Redesigning a minibinder for a DUF86 domain-containing protein

The target is a DUF86 domain-containing protein from Anaeromyxobacter sp.

Target sequence: MVSPMSARDDRVRLKHMLDASRVVEAFAAGRTREDLDRDLQLTFALARAVEIVAEAAKDVSEERRMHHPGVPWRAIAATHHRLVHDPLALDLDRLWHIVSVDVPVLIPHLRDALGETP

Starting binder: SDEEVDREIERLYREASERMEILRELVEDSGSEIHIFFYEALAIMMYVFLSKVRDGDVSREEAKKNLKRYIKIADILIEIIEEREDED

Modelled complex:
């Protein structure tokens, strides 16, 4: 049984994931992989937004995660390790894949989990 | 003409600035650290872009394109913050 407080906490975390994912989509609109080499502010904003998604995902309860098996919870939670392979450099190819492929796929799953329709 | 493009750039700059002021107020009222990050990320991008314009590193077409992008981003951020306020 999920307590009302636990369920509310999961919704807050799902909302954080969706909001940060929408920010990723907004900042990346019309951009390219090469922009990450030339626009440091864009790159750090995207990296931070992606990490907000990952941080929130780690705190979603196991029970809630079982209700949404289409969401790749383990892969999302591992995002920091995938991006920071060298402690002095971001993996920009991996960041761009997350931004341009994984996040757009994630957004409809998060909307469904929150009961939000377009 | 160049004069018409320059006036359009000036208008877009004012529109972007107005959105940023609305965002700042919404973020201050919200108090959310995530919302603060959204605002600061866009503000920093705009600041760096304006320094490139001052340095002559951007064409008129690039300036217009980026200002339109910033306005659209600001509108999305306003929508996100307002949606969360309406849900509770």
């Amino acid at each position: 049984m999920v307590s009302p407080m636990s369920a509310r906490d999961d919704r807050v975390r799902l909302k954080h994931m969706l909001d940060a994912s929408r920010v990723v989509e907004a900042f990346a609109a019309g951009r390219t992989r090469e922009d990450l080499d030339r626009d440091l502010q864009l790159t750090f904003a995207l990296a931070r937004a992606v990490e907000i998604v990952a941080e929130a995902a780690k705190d979603v309860s196991e029970e809630r995660r079982m209700h949404h098996p289409g969401v790749p919870w383990r892969a999302i939670a591992a995002t920091h390790h995938r991006l920071v392979h060298d402690p002095l450099a971001l993996d920009l190819d991996r960041l761009w894949h997350i931004v341009s492929v994984d996040v757009p796929v994630l957004i409809p799953h998060l909307r469904d989990a929150l009961g939000e329709t377009p | 003409s160049d004069e018409e493009v320059d006036r359009e750039i000036e208008r877009l700059y004012r529109e972007a600035s107005e959105r940023m002021e609305i965002l700042r107020e919404l973020v201050e009222d919200s108090g959310s650290e995530i919302h603060i990050f959204f605002y600061e990320a866009l503000a920093i991008m705009m600041y760096v872009f304006l320094s490139k314009v001052r340095d002559g590193d951007v064409s008129r077409e690039e300036a217009k394109k980026n200002l339109k992008r910033y306005i659209k981003i600001a509108d999305i951020l306003i929508e996100i913050i307002e949606e969360r306020e309406d849900e509770d």

Nothing here is measured; every structure and effect on binding is a computer prediction.

Q: What happens when the binder takes Phe38 to Leu and Lys52 to Trp in helix 2, plus Arg69 to Trp in helix 3?

A: The mutant is predicted to bind much more weakly, so the starting design remains the baseline. Phe38 originally rests against the target's Asp19, Ala20 and Val23, and leucine may fill that space poorly. However, the mutant cannot be placed reliably on the target, and either bulky tryptophan could also be responsible.

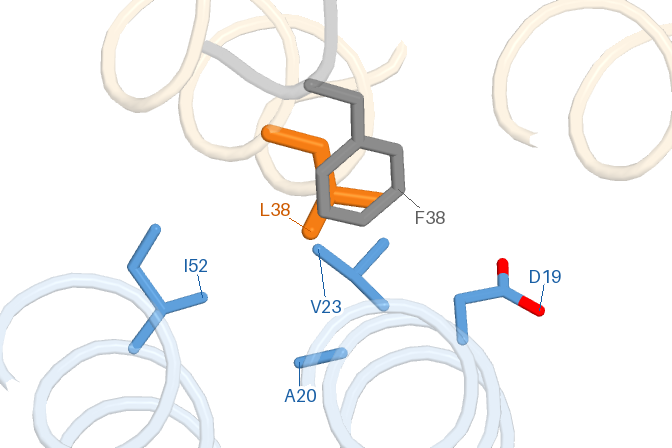
Phe38 to Leu, with the old side chain gray, the new one orange, and target Asp19, Ala20, Val23 and Ile52 blue. In every panel, a dashed line is a polar contact in that particular model; the text goes by what most predictions agree on, which may be fewer bonds.

Q: How about Arg69 to Ile with Ile73 to Val, both in the binder's helix 3?

A: Predicted binding is much weaker. Ile69 still touches target Arg31, now without a competing positive charge, and Val73 still meets target Ala26 and Phe27. The binder's Phe37 and Phe38 shift their contacts, but nothing clearly explains so large a loss.

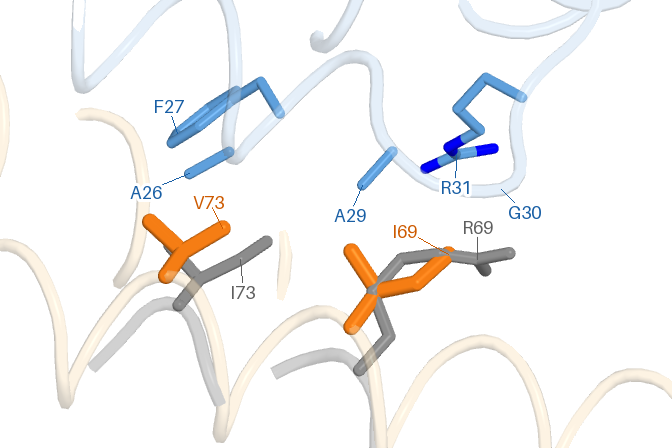
Arg69 to Ile and Ile73 to Val, near target Ala26, Phe27 and Arg31.

Q: Suppose the binder combines Phe37 to Asp and Ile44 to Gly, in helix 2, with Ile73 to Val?

A: This mutant is predicted to bind more tightly, and all three replacements enter the baseline. Where Phe37 lies against target Ala45, Arg48, Ala49 and Ile52, the negative Asp37 forms a salt bridge with Arg48. The binder's Phe38 now reaches target Ile52, and its Ala41 reaches target Ala45. Position 44 only grazes the target either way. Charge pairing and a closer fit are plausible causes, though no replacement can be credited alone.

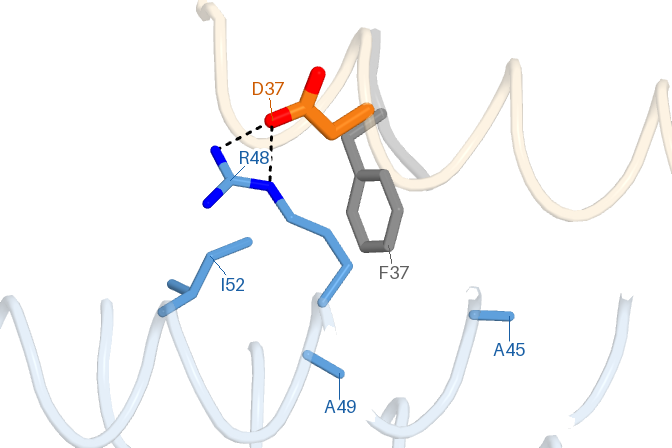
Phe37 to Asp, facing target Ala45, Arg48, Ala49 and Ile52.

Q: What do Ile80 to Leu and Glu83 to Ala do in the binder's helix 3?

A: The pair is predicted to bind much more weakly than the new baseline. Leu80 keeps isoleucine's contacts with target Asp19 and Arg22, but Ala83 cannot reproduce glutamate's salt bridge to Arg22. The missing charge is a likely cause, although leucine's different shape may contribute.

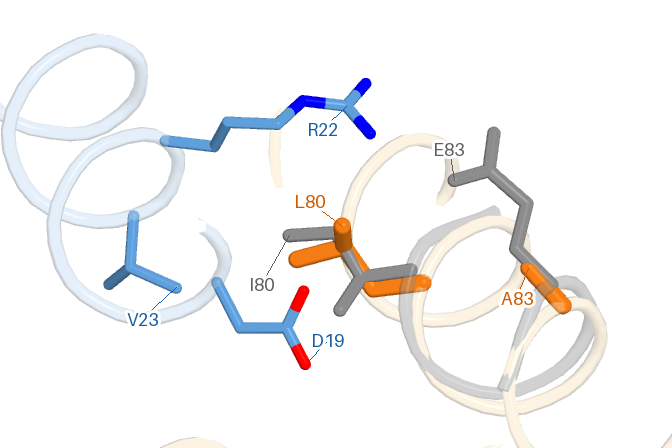
Ile80 to Leu and Glu83 to Ala, beside target Asp19, Arg22 and Val23.

Q: And if the binder takes Leu42 to Ile, Leu77 to Tyr and Glu83 to Asp?

A: Much weaker binding is predicted, with no dependable arrangement of the complex. In the baseline, Leu42 leans on target Phe27 and Leu77 brushes target Val23. Different branching or a large ring might disturb this hydrophobic patch, while the shorter aspartate might fall short of target Arg22.

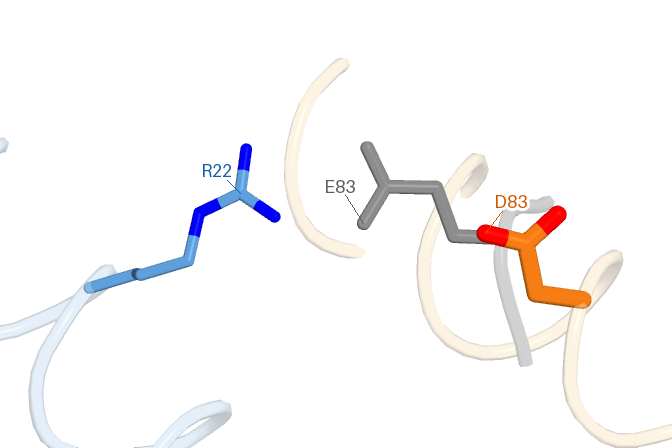
Glu83 to Asp, opposite target Arg22.

Q: How does the binder fare with Arg69 to Gln, Leu77 to Glu and Glu87 to Tyr, all along helix 3?

A: It is predicted to bind much more weakly, and its position becomes uncertain. Glu77 would put a charge near the target's nonpolar Val23, and Tyr87 would forfeit a salt bridge with target Lys15. Either might outweigh any relief from removing the positive charge beside target Arg31.

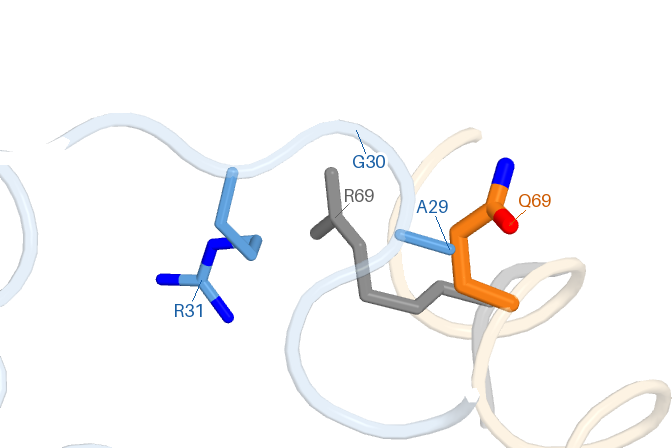
Arg69 to Gln, overlaid on the baseline's pose near target Ala29, Gly30 and Arg31.

Q: What follows from Ile76 to Val, Ile80 to Asp and Arg84 to His in the same binder helix?

A: The prediction is much weaker binding, without a trustworthy structure of the complex. Ile80 ordinarily touches target Asp19, so an aspartate there could be repelled. Histidine, shorter and mostly neutral, is also unlikely to keep Arg84's salt bridges to target Asp19 and Glu116.

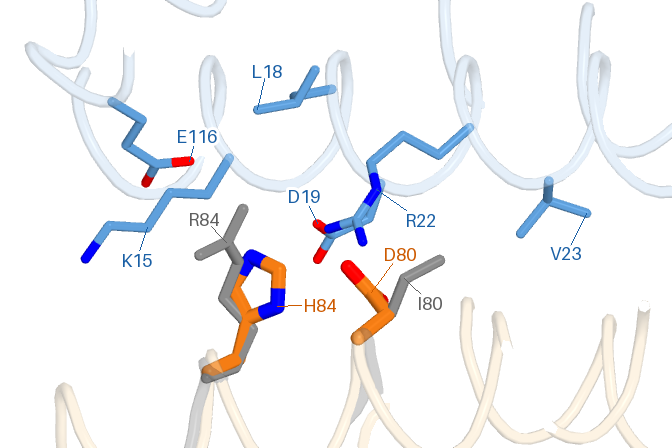
Arg84 to His and Ile80 to Asp, overlaid on the baseline's pose near target Asp19, Arg22 and Glu116.

Q: What about Ala41 to Gly in the binder's helix 2, together with Arg84 to Ile?

A: This mutant is predicted to bind much more weakly and finds no convincing placement. Glycine removes the methyl group that meets target Phe27 and Ala45, and it may loosen the helix. Isoleucine offers no polar partner to target Asp19 or Glu116. The two effects cannot be separated.

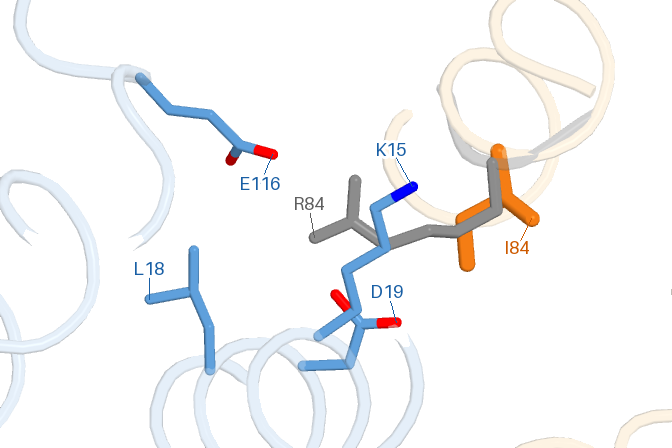
Arg84 to Ile, overlaid on the baseline's pose near target Lys15, Asp19 and Glu116.

Q: Where do His35 to Asn, Asp37 to Arg and Ala41 to Ser, in helix 2, leave the binder?

A: It is predicted to bind more weakly. Position 37 trades its salt bridge with target Arg48 for one with target Glu55, and Ser41 keeps target Phe27 but loses Ala45. Farther away, the binder's Arg84 loses its bridge to target Glu116. The new pairings apparently do not repay the losses.

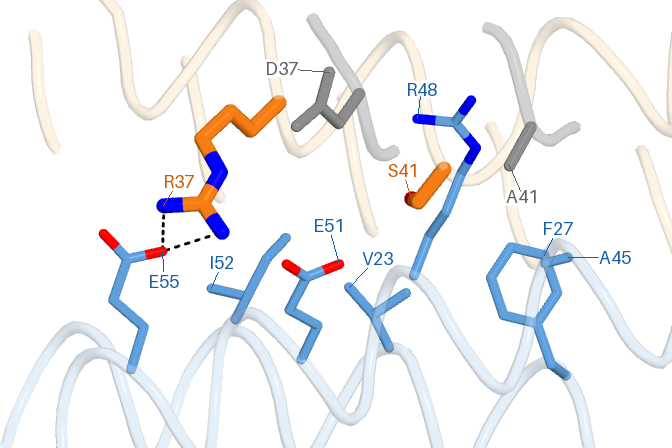
Ala41 to Ser and Asp37 to Arg, with target Phe27, Ala45, Arg48 and Glu55.

Q: What if the binder carries Ile34 to Tyr, Asp37 to Glu and Glu79 to Trp?

A: Modelled binding is much weaker, and the new contacts cannot be read reliably. Tyrosine may be too large where Ile34 meets target His16 and Ile52, and tryptophan gives up Glu79's salt bridge with target Arg22. Glu37 preserves the charge facing target Arg48 but lengthens its reach.

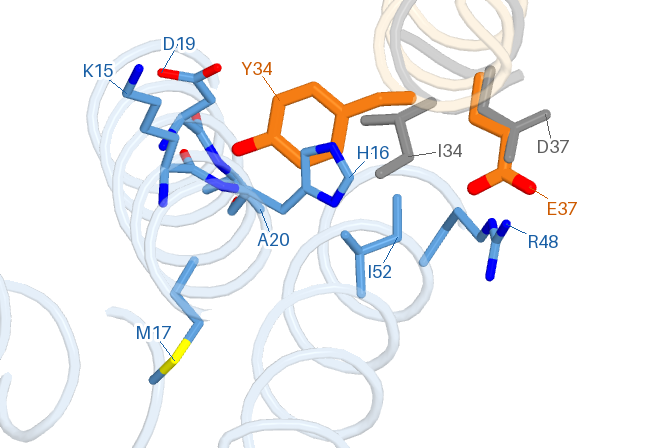
Ile34 to Tyr and Asp37 to Glu, overlaid on the baseline's pose near target His16, Arg48 and Ile52.

Q: How do Met45 to Val in helix 2 and Ile76 to Val in helix 3 affect the binder?

A: It is predicted to bind more tightly, and both valines join the baseline. Met45 spans target Phe27, Gln41 and Leu42, whereas Val45 touches only Gln41. Val76 keeps the contact with target Ala26. Compact side chains may fit more comfortably, but the contacts alone do not explain the gain.

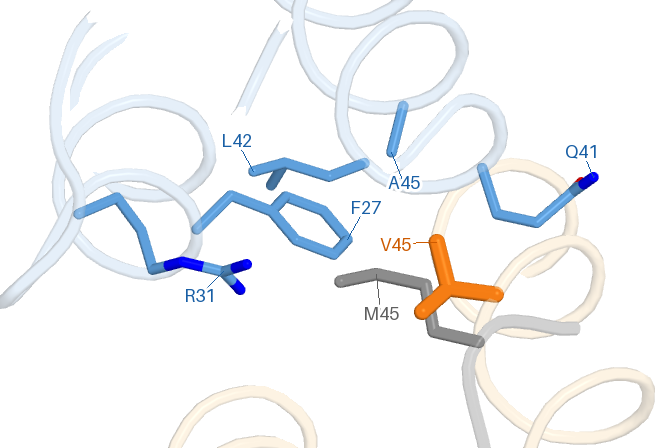
Met45 to Val, beside target Phe27, Gln41 and Leu42.

Q: What comes of the binder replacements Arg54 to Glu and Leu77 to Met?

A: Predicted binding is about the same, so neither is kept. Position 54 has no lasting contact with either charge. Flexible, nonpolar Met77 retains leucine's contact with target Val23 and also reaches Phe27, without an evident net benefit.

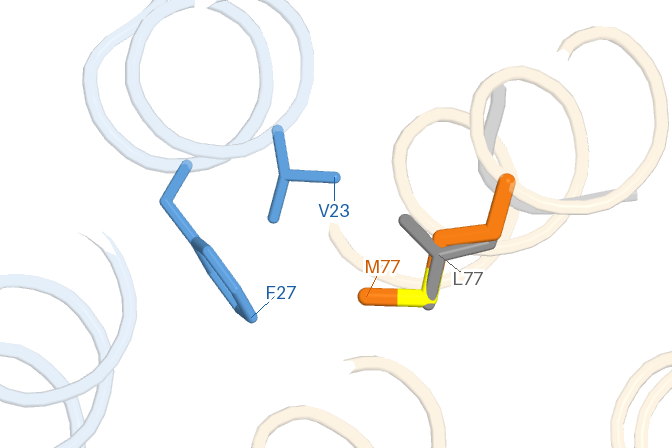
Leu77 to Met, next to target Val23 and Phe27.

Q: And Glu40 to Leu in the binder's helix 2, with Tyr70 to Gln in helix 3?

A: The mutant is predicted to bind much more weakly. Position 40 has no stable target contact before or after, and Gln70 loses only tyrosine's glancing touch on target Arg31 and Asp39. These contacts explain little; the binder's own packing may be affected.

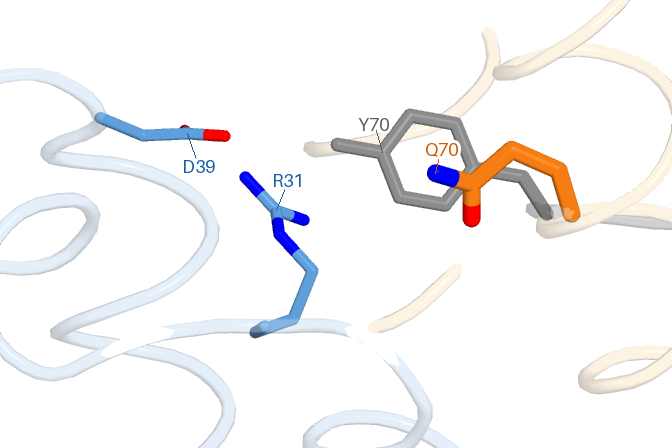
Tyr70 to Gln, near target Arg31 and Asp39.

Q: What is the effect of Lys64 to Arg and Arg69 to Ile in the binder's helix 3?

A: The mutant is predicted to bind about as tightly, and the baseline stands. Position 64 stays off the interface, while Ile69 touches target Arg31 without arginine's like charge. Ile69 also appears in an earlier, much poorer mutant, so its effect may depend on the surrounding sequence.

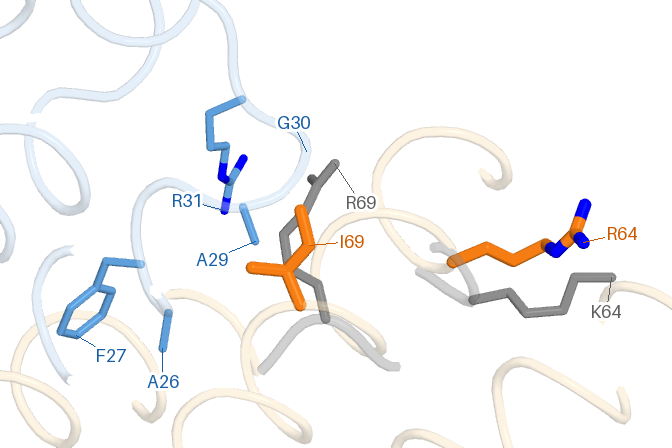
Arg69 to Ile and Lys64 to Arg, with target Ala29, Gly30 and Arg31.

Q: Suppose that helix takes Val73 to Met and Arg84 to Asn instead?

A: Computed binding hardly changes, and neither replacement is adopted. Met73 keeps target Phe27 but loses Ala26. Asn84 exchanges arginine's salt bridges for hydrogen bonds to target Lys15 and Asp19, suggesting that a neutral polar side chain can serve here.

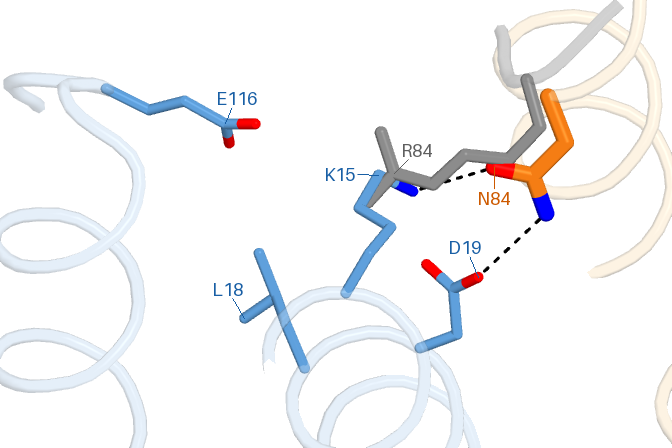
Arg84 to Asn, among target Lys15, Asp19 and Glu116.

Q: How does the binder respond to Phe38 to Ile, Glu40 to Val and Val76 to Tyr?

A: It is predicted to bind much more weakly, with no well-defined position. Isoleucine may not match the reach of Phe38's ring across target Asp19, Ala20, Val23 and Ile52, and tyrosine may crowd target Ala26. Losing the binder's Glu40 could matter too.

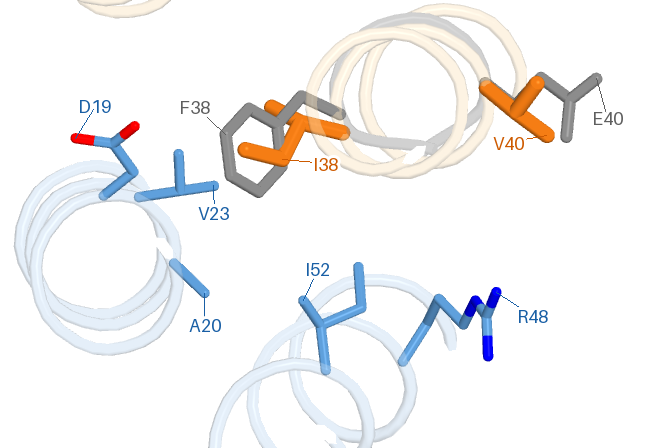
Phe38 to Ile and Glu40 to Val, near target Ala20, Val23, Arg48 and Ile52.

Q: What about Val45 to Tyr with Tyr70 to Phe in the binder?

A: Binding is expected to be much weaker. Tyr45 reaches beyond target Gln41 to Phe27 and Leu42 and hydrogen-bonds to Arg31, but the binder's Leu77 leaves target Val23. The large ring may shift the helices, or the loss of Tyr70's hydroxyl may be costly.

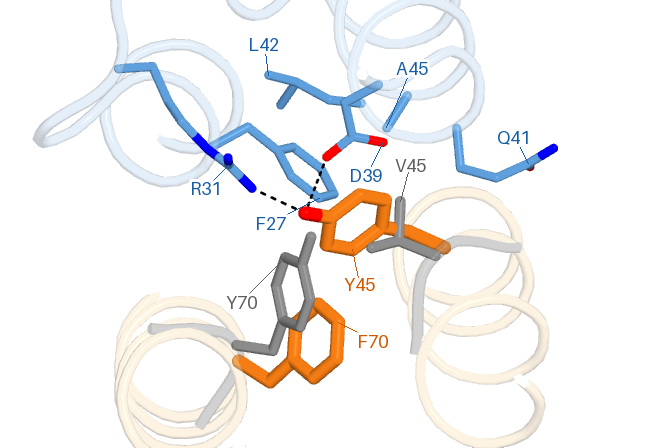
Val45 to Tyr and Tyr70 to Phe, around target Phe27, Arg31, Asp39 and Gln41.

Q: What happens with Ala41 to Gln and Val48 to Thr in the binder's helix 2?

A: Predicted binding is essentially unchanged, and the baseline stays. Ala41 by now only skims target Phe27 and Ala45, while the longer Gln41 lies against both and Arg48. Thr48, similar in shape to valine, keeps its contact with target Gln41.

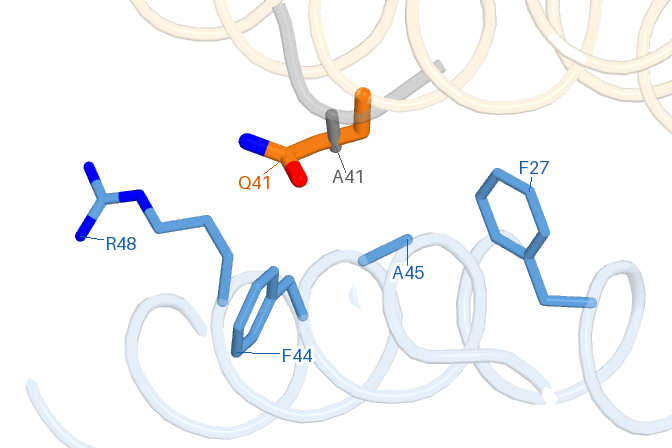
Ala41 to Gln, facing target Phe27, Ala45 and Arg48.

The best design carries Phe37 to Asp, Ile44 to Gly, Met45 to Val, Ile73 to Val and Ile76 to Val. It is predicted to bind much more tightly than the start, with a confidently modelled interface.

Final binder: SDEEVDREIERLYREASERMEILRELVEDSGSEIHIDFYEALAGVMYVFLSKVRDGDVSREEAKKNLKRYIKVADVLIEIIEEREDED

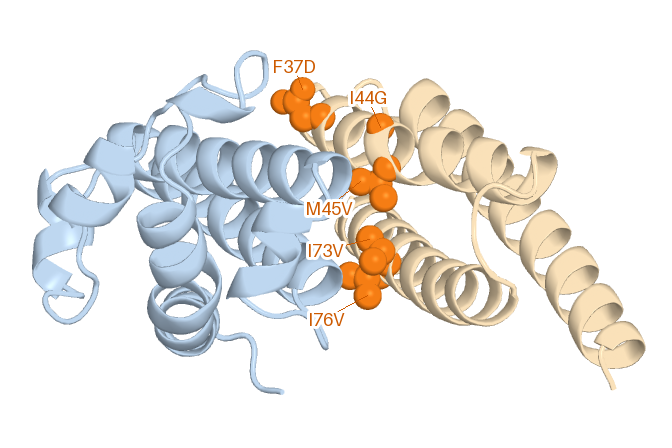
The final complex, with the target pale blue, the binder pale orange and the changed side chains as orange spheres.

The predictions favor a hydrophobic center built from two binder helices. Phe38 covers target Ala20, Val23 and Ile52, with Ile34 beside it on target His16 and Ile52. The binder's Leu42, Val73, Val76 and Leu77 cover the target's Val23, Ala26 and Phe27, while its Val45 and Val48 meet target Gln41. Aspartate at binder position 37, near target Arg48, belongs to a favored combination, though its salt bridge is not among the final design's firm contacts.

At the edge, they favor complementary polar groups: binder Glu79 and Glu83 for target Arg22, binder Glu87 for target Lys15, and arginine or perhaps asparagine at binder position 84 for target Asp19.

Because every mutant combines replacements, the cautions are tentative. In the binder, the predictions disfavor losing the ring at 38, replacing Glu40 or Tyr70, placing acids at 77 or 80, removing the acids at 79 or 83, and introducing tyrosine at 34, 45, 76 or 77. Extra contacts alone do not ensure tighter predicted binding.